User: The target is a DUF2283 domain-containing protein from Candidatus Bathyarchaeota: MVTTSLLNLKLERLLPEVQKLAGVKLPKDVTEISLEPDLNLLHIRFRKPVKAELGEPLHPKIHLFRERETGEIVAVDILDPEEMLSAAH

The starting binder is a nanobody: EVQLVESGGGLVQPGGSLRLSCAASGSISSADFVAWYRQAPGKGRELVAGIFGEAPAYYADSVKGRFTISRDNAKNTLYLQMNSLRPEDTAVYYCAFLRYDDDGYNRKAYWGQGTLVTVSS

The predicted pose of the binder on its target:
Amino acid sequence: MVTTSLLNLKLERLLPEVQKLAGVKLPKDVTEISLEPDLNLLHIRFRKPVKAELGEPLHPKIHLFRERETGEIVAVDILDPEEMLSAAH
Amino acid sequence: EVQLVESGGGLVQPGGSLRLSCAASGSISSADFVAWYRQAPGKGRELVAGIFGEAPAYYADSVKGRFTISRDNAKNTLYLQMNSLRPEDTAVYYCAFLRYDDDGYNRKAYWGQGTLVTVSS
């Protein structure tokens, strides 16, 4: 079985590219990382929302989530994260 | 729970067109990401086209300008219009829906069983 591994992703390179493409500043603390391998979709959690989060599709491959009440960024979903890193060099 | 059923696959000559449909049981209006993936024989599954919320559609470079994804929330149906088909488009095509729960914390993915598209003279 050939799988994309989170071990091959470099978050210190990926997150700055996401900030550039989405035009936002991301929180520093990551509390959860998961990959949905069949979708090749990387989920990064910065904090758990108190009540609800609202999705904000900033880029065709980037879906940002904000706390509904405060607007604070709480998570981001990224499609094809390896491809994004390759394009950024 | 959502069940997805693809249809519209078949055998077509190079340069031809097909329209794939993905009918959903239950409400699709809450889906936050809807997409078509494909898997050619001996290869991994790849994203063909997708829509996050109200963002512009994403297309893989290999299909850009030839394929169009669309969705009809009233009919609970996702479509893929495939024009100018090439032999390398031969694959099993799958629709996928990603739904966040009401507070957005959990993610649930749904997949169809696939529909075969064969492009051959």

How does it sit on the target?

Reply: All structures and outcomes here are computed, and none is measured. Numbering is sequential along each chain and follows no antibody scheme.

The nanobody lies across several target strands. Its CDR1 residue F33 touches target L79, while F52, A55 and Y58 of CDR2 cover target P57, P60, K61, H63 and L79. In CDR3, Y100 and R107 meet target H43, E53, F65 and D77, and D103 and Y105 lie along the stretch from target R45 to E53. Framework residues Y37 and W111 rest against target L39.

User: The first trial combines A31→I, D102→G and G104→S. Does predicted affinity rise or fall?

Reply: It is predicted to rise, so this becomes the baseline. In CDR3, G104 only grazes target E53, whereas serine hydrogen-bonds to target R45 and E53 and packs against target F65. G102 brushes target E53, and position 31 stays out of steady contact. Serine is the likeliest contributor, though this trial cannot separate the three replacements.

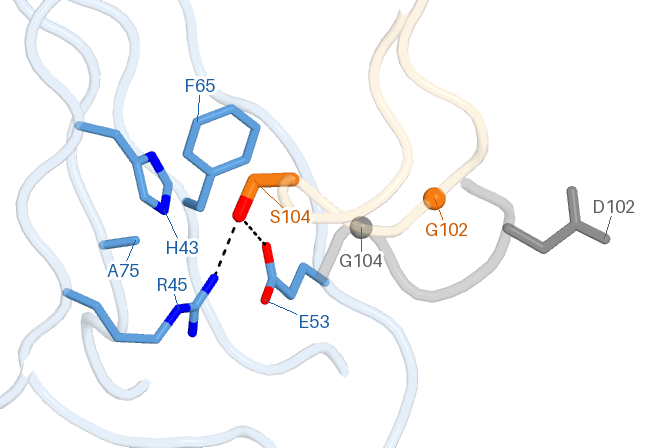
G104→S and D102→G near target R45, E53 and F65, with old side chains gray, new ones orange and target residues blue. The close-ups each come from a single predicted structure, whose polar contacts are dashed; the text follows the consensus of the predictions, so the two can differ.

User: Are G102→K and Y105→E tolerated without loss of affinity?

Reply: No, the predicted loss is large, and no reliable binding arrangement emerges. In the baseline, Y105 of CDR3 hydrogen-bonds to target E32 and rests on target R45. Glutamate would remove the ring and put like charges together, though the lysine may also be responsible.

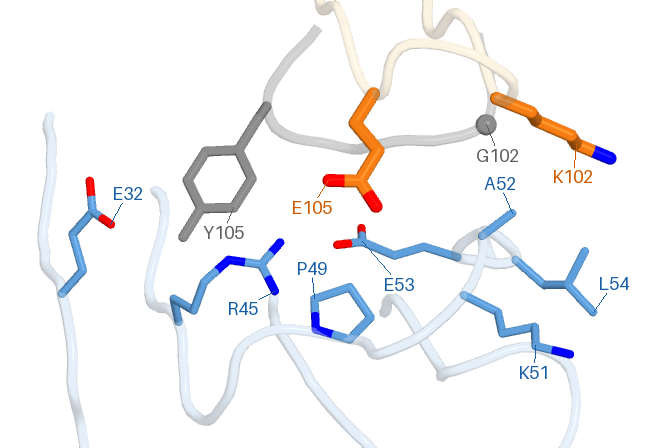
Y105→E and G102→K overlaid on the earlier pose, near target E32, R45 and E53.

User: Rate F33→V with Y105→E as positive, negative or null.

Reply: Strongly negative, by prediction, again without a trustworthy pose. Valine may be too short to reach target L79 as F33 does. Y105→E appears in both of these variants, which makes it a suspect without isolating it.

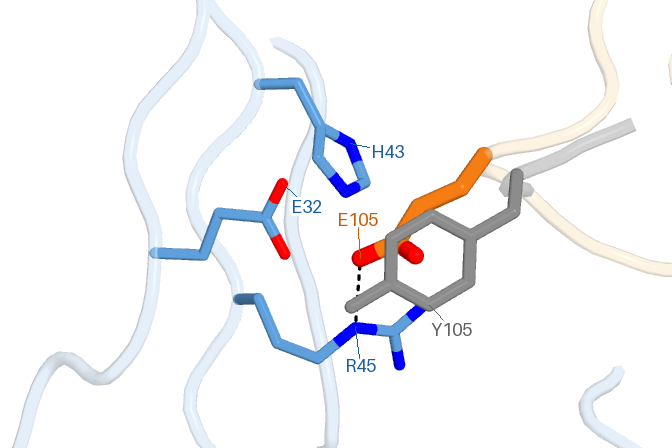
Y105→E with target E32, H43 and R45.

User: Any binding benefit from A57→L, Y58→G and D103→E?

Reply: None. Together they are a large predicted liability, and the binder's placement becomes uncertain. Glycine removes the CDR2 ring that covers target P60 and K61. Leucine adds bulk where A57 skims target P60, and glutamate keeps a negative charge at a position near target E53. Any of these could contribute.

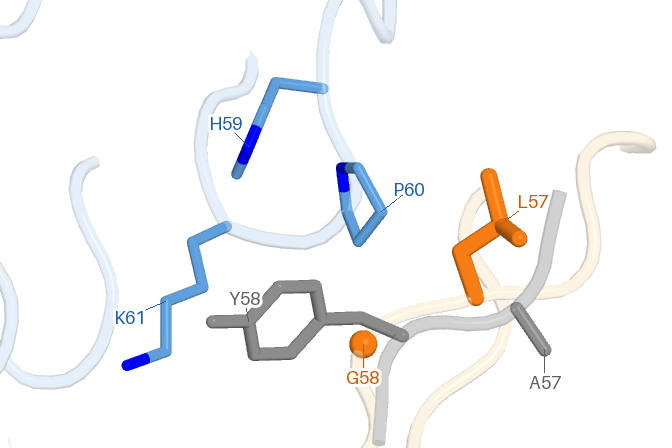
Y58→G and A57→L overlaid on the earlier pose, near target H59, P60 and K61.

User: With S104→D alone, would the binder hold the target more firmly?

Reply: No, far less firmly in the prediction, which finds no convincing pose. Serine's hydroxyl can both donate and accept hydrogen bonds, which suits a place between target R45 and E53. Aspartate might attract the arginine, but it probably repels the glutamate and fits poorly against target F65.

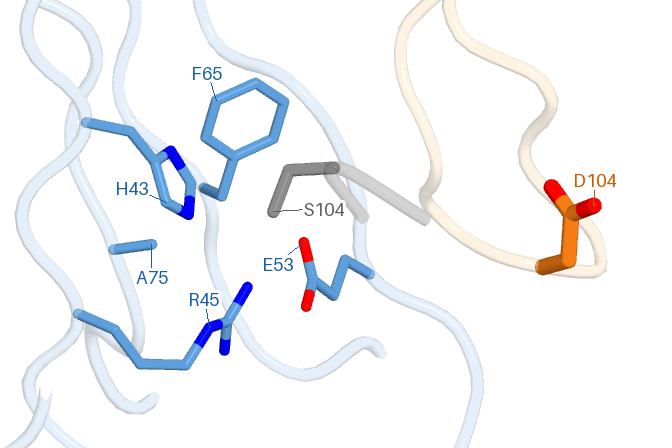
S104→D overlaid on the earlier pose, among target R45, E53 and F65.

User: Does the variant with D32→N, F33→I and R107→F gain or lose affinity?

Reply: It is predicted to lose a great deal, with no dependable pose. R107 hydrogen-bonds to target H43 and forms a salt bridge with target D77, and phenylalanine can do neither. The CDR1 replacements also alter the contact with target L79 and a faint one with target H63, so the cause is unresolved.

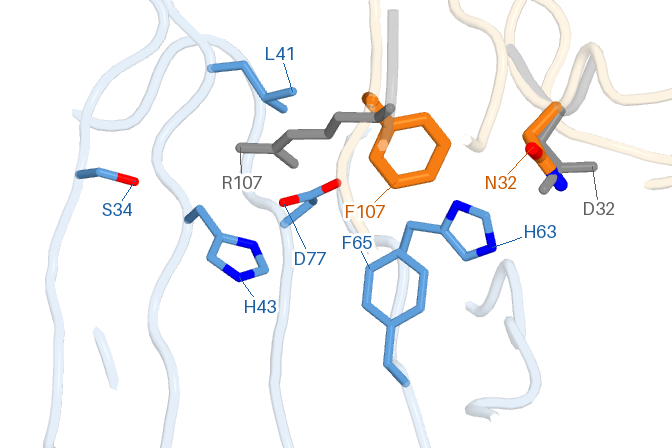
R107→F and D32→N overlaid on the earlier pose, near target H43, H63 and D77.

User: Can the binder tolerate A55→P, P56→R and G102→P?

Reply: No, predicted affinity drops sharply and the arrangement is unresolved. The original residues sit against target P57, P60 and E53 respectively, the latter two only lightly. Proline restricts the backbone, so shifting one within CDR2 and adding another to CDR3 may distort both loops.

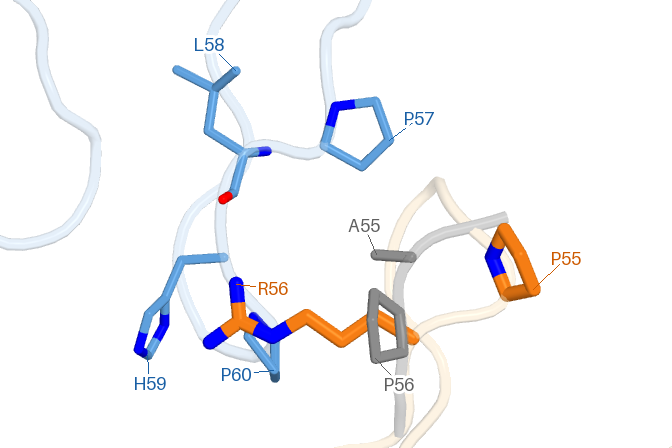
A55→P and P56→R overlaid on the earlier pose, along target P57 to P60.

User: How would you rate F52→T?

Reply: Negative, most likely, with a plain predicted loss. The F52 ring spans target K61, I62, H63 and L79, while threonine touches only target P57. Binder R107 also shifts, gaining a salt bridge with target E36 and contact with target L41 but no longer packing on target H43. This patch appears to need a broad nonpolar side chain.

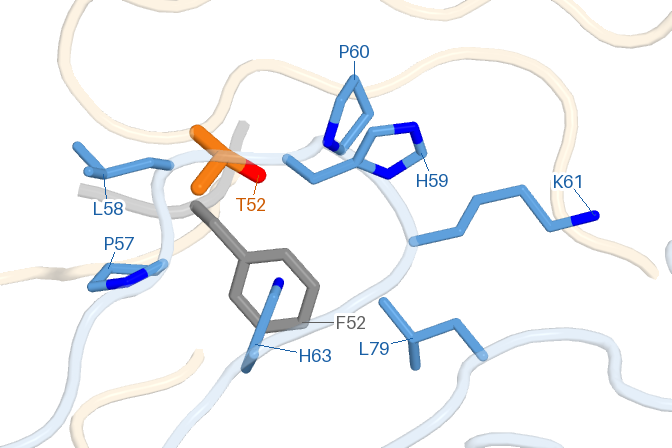
F52→T with target P57, K61, H63 and L79.

User: Is there any benefit from L98→I with Y100→W?

Reply: No, predicted binding is weaker and the pose is uncertain. L98 touches target L39, while Y100 lies against target H63 and F65 and hydrogen-bonds to target D77. Tryptophan may be too bulky there, or isoleucine's branching may fit badly.

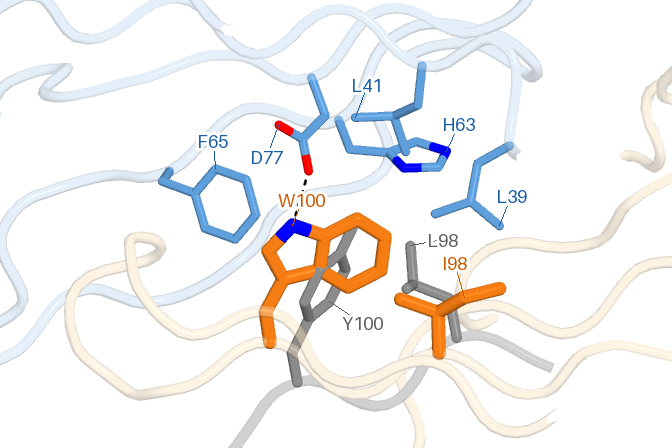
Y100→W and L98→I near target L39, H63, F65 and D77.

User: Would F33→L with R107→G give a firmer hold?

Reply: No, a much weaker one is predicted, with no credible placement. Leucine keeps position 33 nonpolar but changes the shape facing target L79. Glycine removes the whole side chain that engages target H43 and D77, the more drastic change chemically, although neither is tested alone.

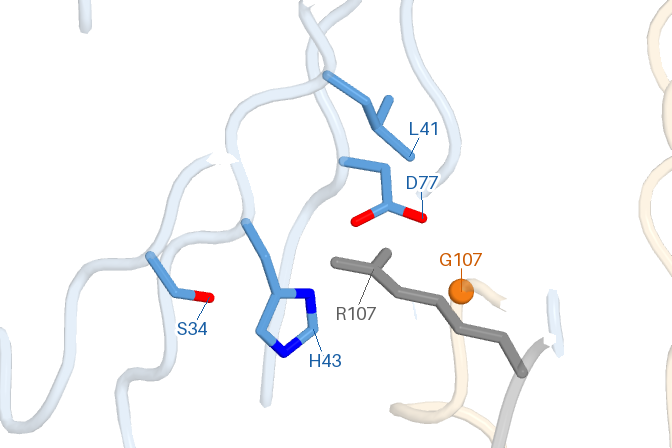
R107→G overlaid on the earlier pose, near target L41, H43 and D77.

User: Tell me whether E54→M with Y100→L gains or loses affinity.

Reply: It gains predicted affinity and becomes the baseline. Leucine keeps the contact with target F65 but gives up target H63 and the hydrogen bond to target D77, so that bond seems dispensable. Binder F52 now reaches target D77, perhaps using freed space. In CDR2, M54 brushes target P57, whereas E54 has no steady contact. Either replacement could account for the gain.

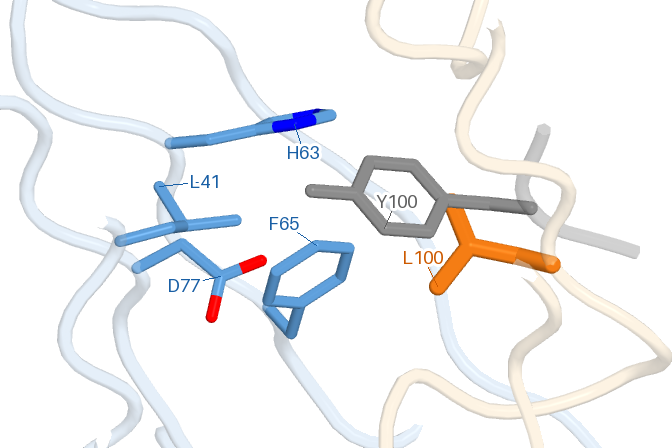
Y100→L with target L41, H63, F65 and D77.

User: Is S104→G tolerated on this baseline?

Reply: No, the predicted loss is large and no reliable pose remains. This reversal removes the side chain that bonds to target R45 and E53 and touches target F65, and it may loosen the loop. Together with the aspartate result, it suggests that a small, neutral hydrogen-bonding group matters here.

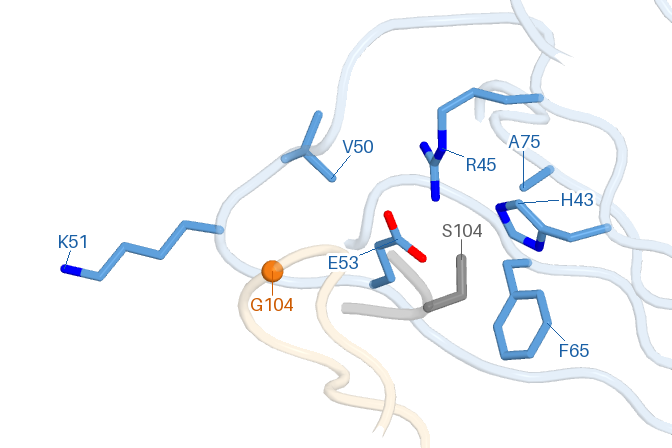
S104→G overlaid on the earlier pose, near target R45, E53 and F65.

User: Is G102→N with R107→E positive, negative or null?

Reply: Strongly negative in the prediction, which cannot place the binder with confidence. Glutamate would turn the salt bridge with target D77 into a repulsion. Asparagine also adds a side chain where G102 skims target V50 through E53, so the charge reversal may not act alone.

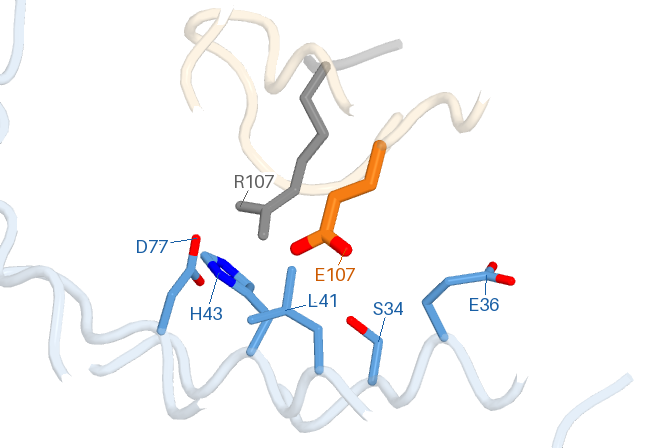
R107→E with target E36, H43 and D77.

User: Does binding benefit from P56→I, D103→W and R107→K?

Reply: No, predicted binding is far weaker, and the binder shifts. W103 trades target E53 for target P49 through A52, but neither I56 nor K107 holds a steady contact. Binder F33 moves from target L79 to H63, framework L47 also leaves L79, and Y37 loses its hydrogen bond to the target L39 backbone. In this combination, keeping the positive charge at 107 does not preserve arginine's contacts.

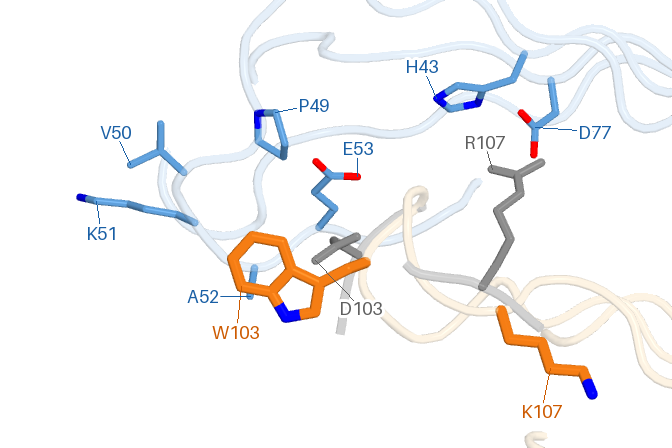
D103→W and R107→K with target H43, P49 to E53, and D77.

User: Would Y105→K alone tighten the hold?

Reply: No, it loosens the predicted hold. Tyrosine packs against target E32, R45 and P49, while lysine finds no lasting partner. Binder S104 also loses its bond to target R45, and D103 leaves target E53. The ring probably steadies this part of CDR3, which would also fit the results with glutamate.

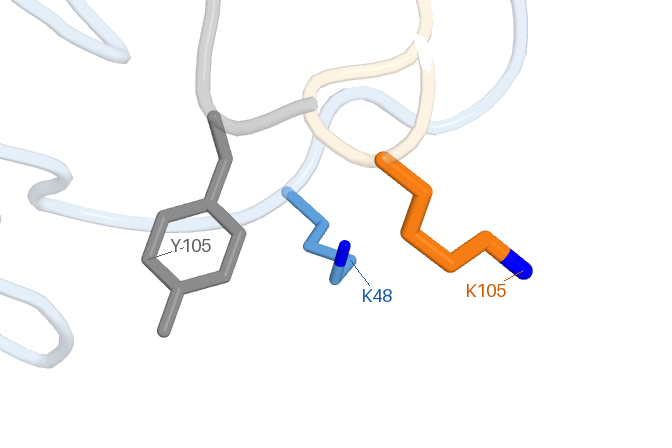
Y105→K near target K48, with the old binder overlaid on the new pose.

User: Does A55→G gain or lose affinity?

Reply: It makes a large predicted gain and becomes the baseline. Alanine packs against target P57 and glycine only brushes it, but neighboring binder P56 now settles onto target P60. Losing the methyl group may let CDR2 adopt a better-fitting turn, although the contacts alone hardly explain a gain this large.

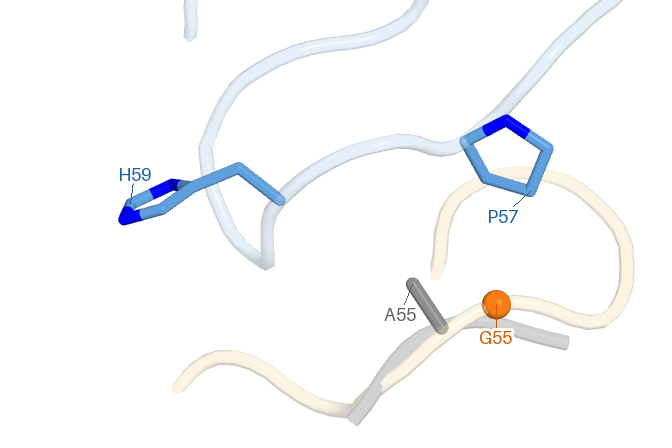
A55→G with target P57 and H59.

User: Are F33→W and A96→Y tolerated?

Reply: No, predicted affinity falls steeply, with no settled pose. Both add bulk, one against target L79 and the other at the base of CDR3, where A96 just reaches target L39. Crowding at either site is plausible.

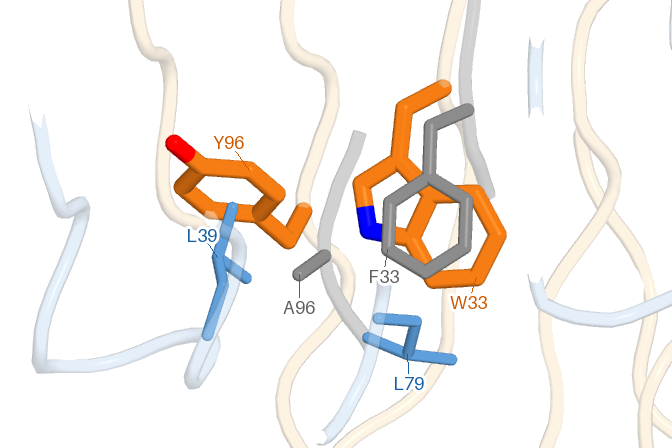
F33→W and A96→Y with target L39 and L79.

User: Rate D32→Y with Y58→M.

Reply: Strongly negative, the prediction says. Y32 keeps aspartate's contacts with target H63 and F65 and replaces a like-charge approach to target D77 with a hydrogen bond. However, M58 keeps only target P60 and K61, losing L79, while binder F52 loses target I62 and D103 stops packing on target E53. Those losses may outweigh the new bond, but the contacts do not clearly account for so large a drop.

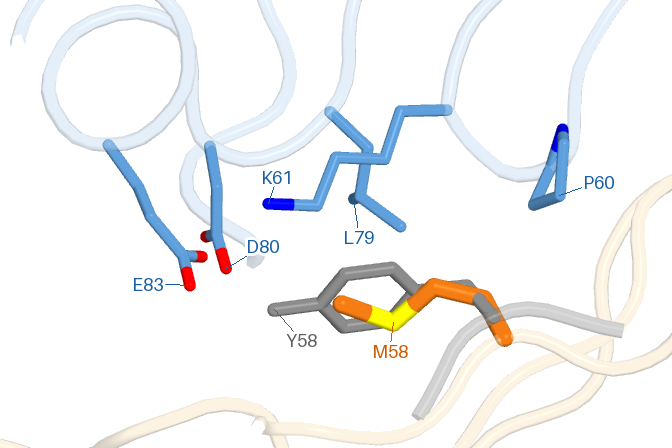
Y58→M with target P60, K61 and L79.

User: Which design comes out best overall?

Reply: The one carrying A31→I, E54→M, A55→G, Y100→L, D102→G and G104→S, which has a confidently modelled interface and is predicted to bind far better than the start: EVQLVESGGGLVQPGGSLRLSCAASGSISSIDFVAWYRQAPGKGRELVAGIFGMGPAYYADSVKGRFTISRDNAKNTLYLQMNSLRPEDTAVYYCAFLRLDGDSYNRKAYWGQGTLVTVSS

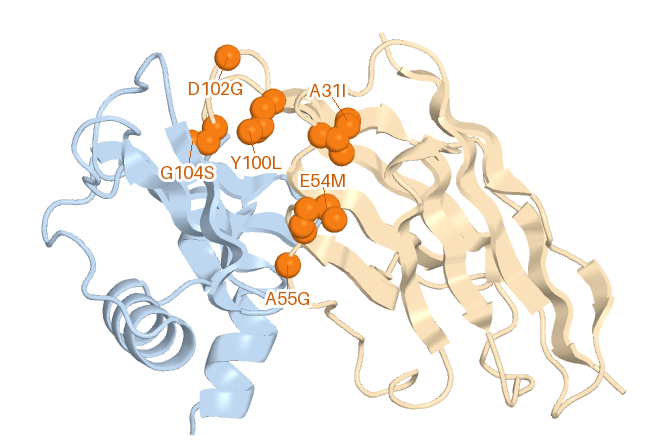
The final complex, with the target pale blue, the binder pale orange and side chains that differ from the start as orange spheres.

User: What does this target want from a binder?

Reply: Single replacements give the clearest guidance. The predictions favor serine at binder position 104, between target R45 and E53, and tyrosine at 105, against target E32, R45 and P49. They also favor phenylalanine at 52, over target K61, H63 and L79, and glycine at 55, with P56 resting on target P60.

Combined replacements point less firmly to keeping R107 for target H43 and D77, F33 for target L79, and Y58 for target P60, K61 and L79. Leucine is acceptable at 100. Binder Y37, L98 and W111 cover target L39, though none is tested alone.

The predictions argue against glycine or aspartate at 104, a charged side chain at 105 and shrinking 52 to threonine. More tentatively, they discourage replacing R107 or adding bulk near target L39 and L79.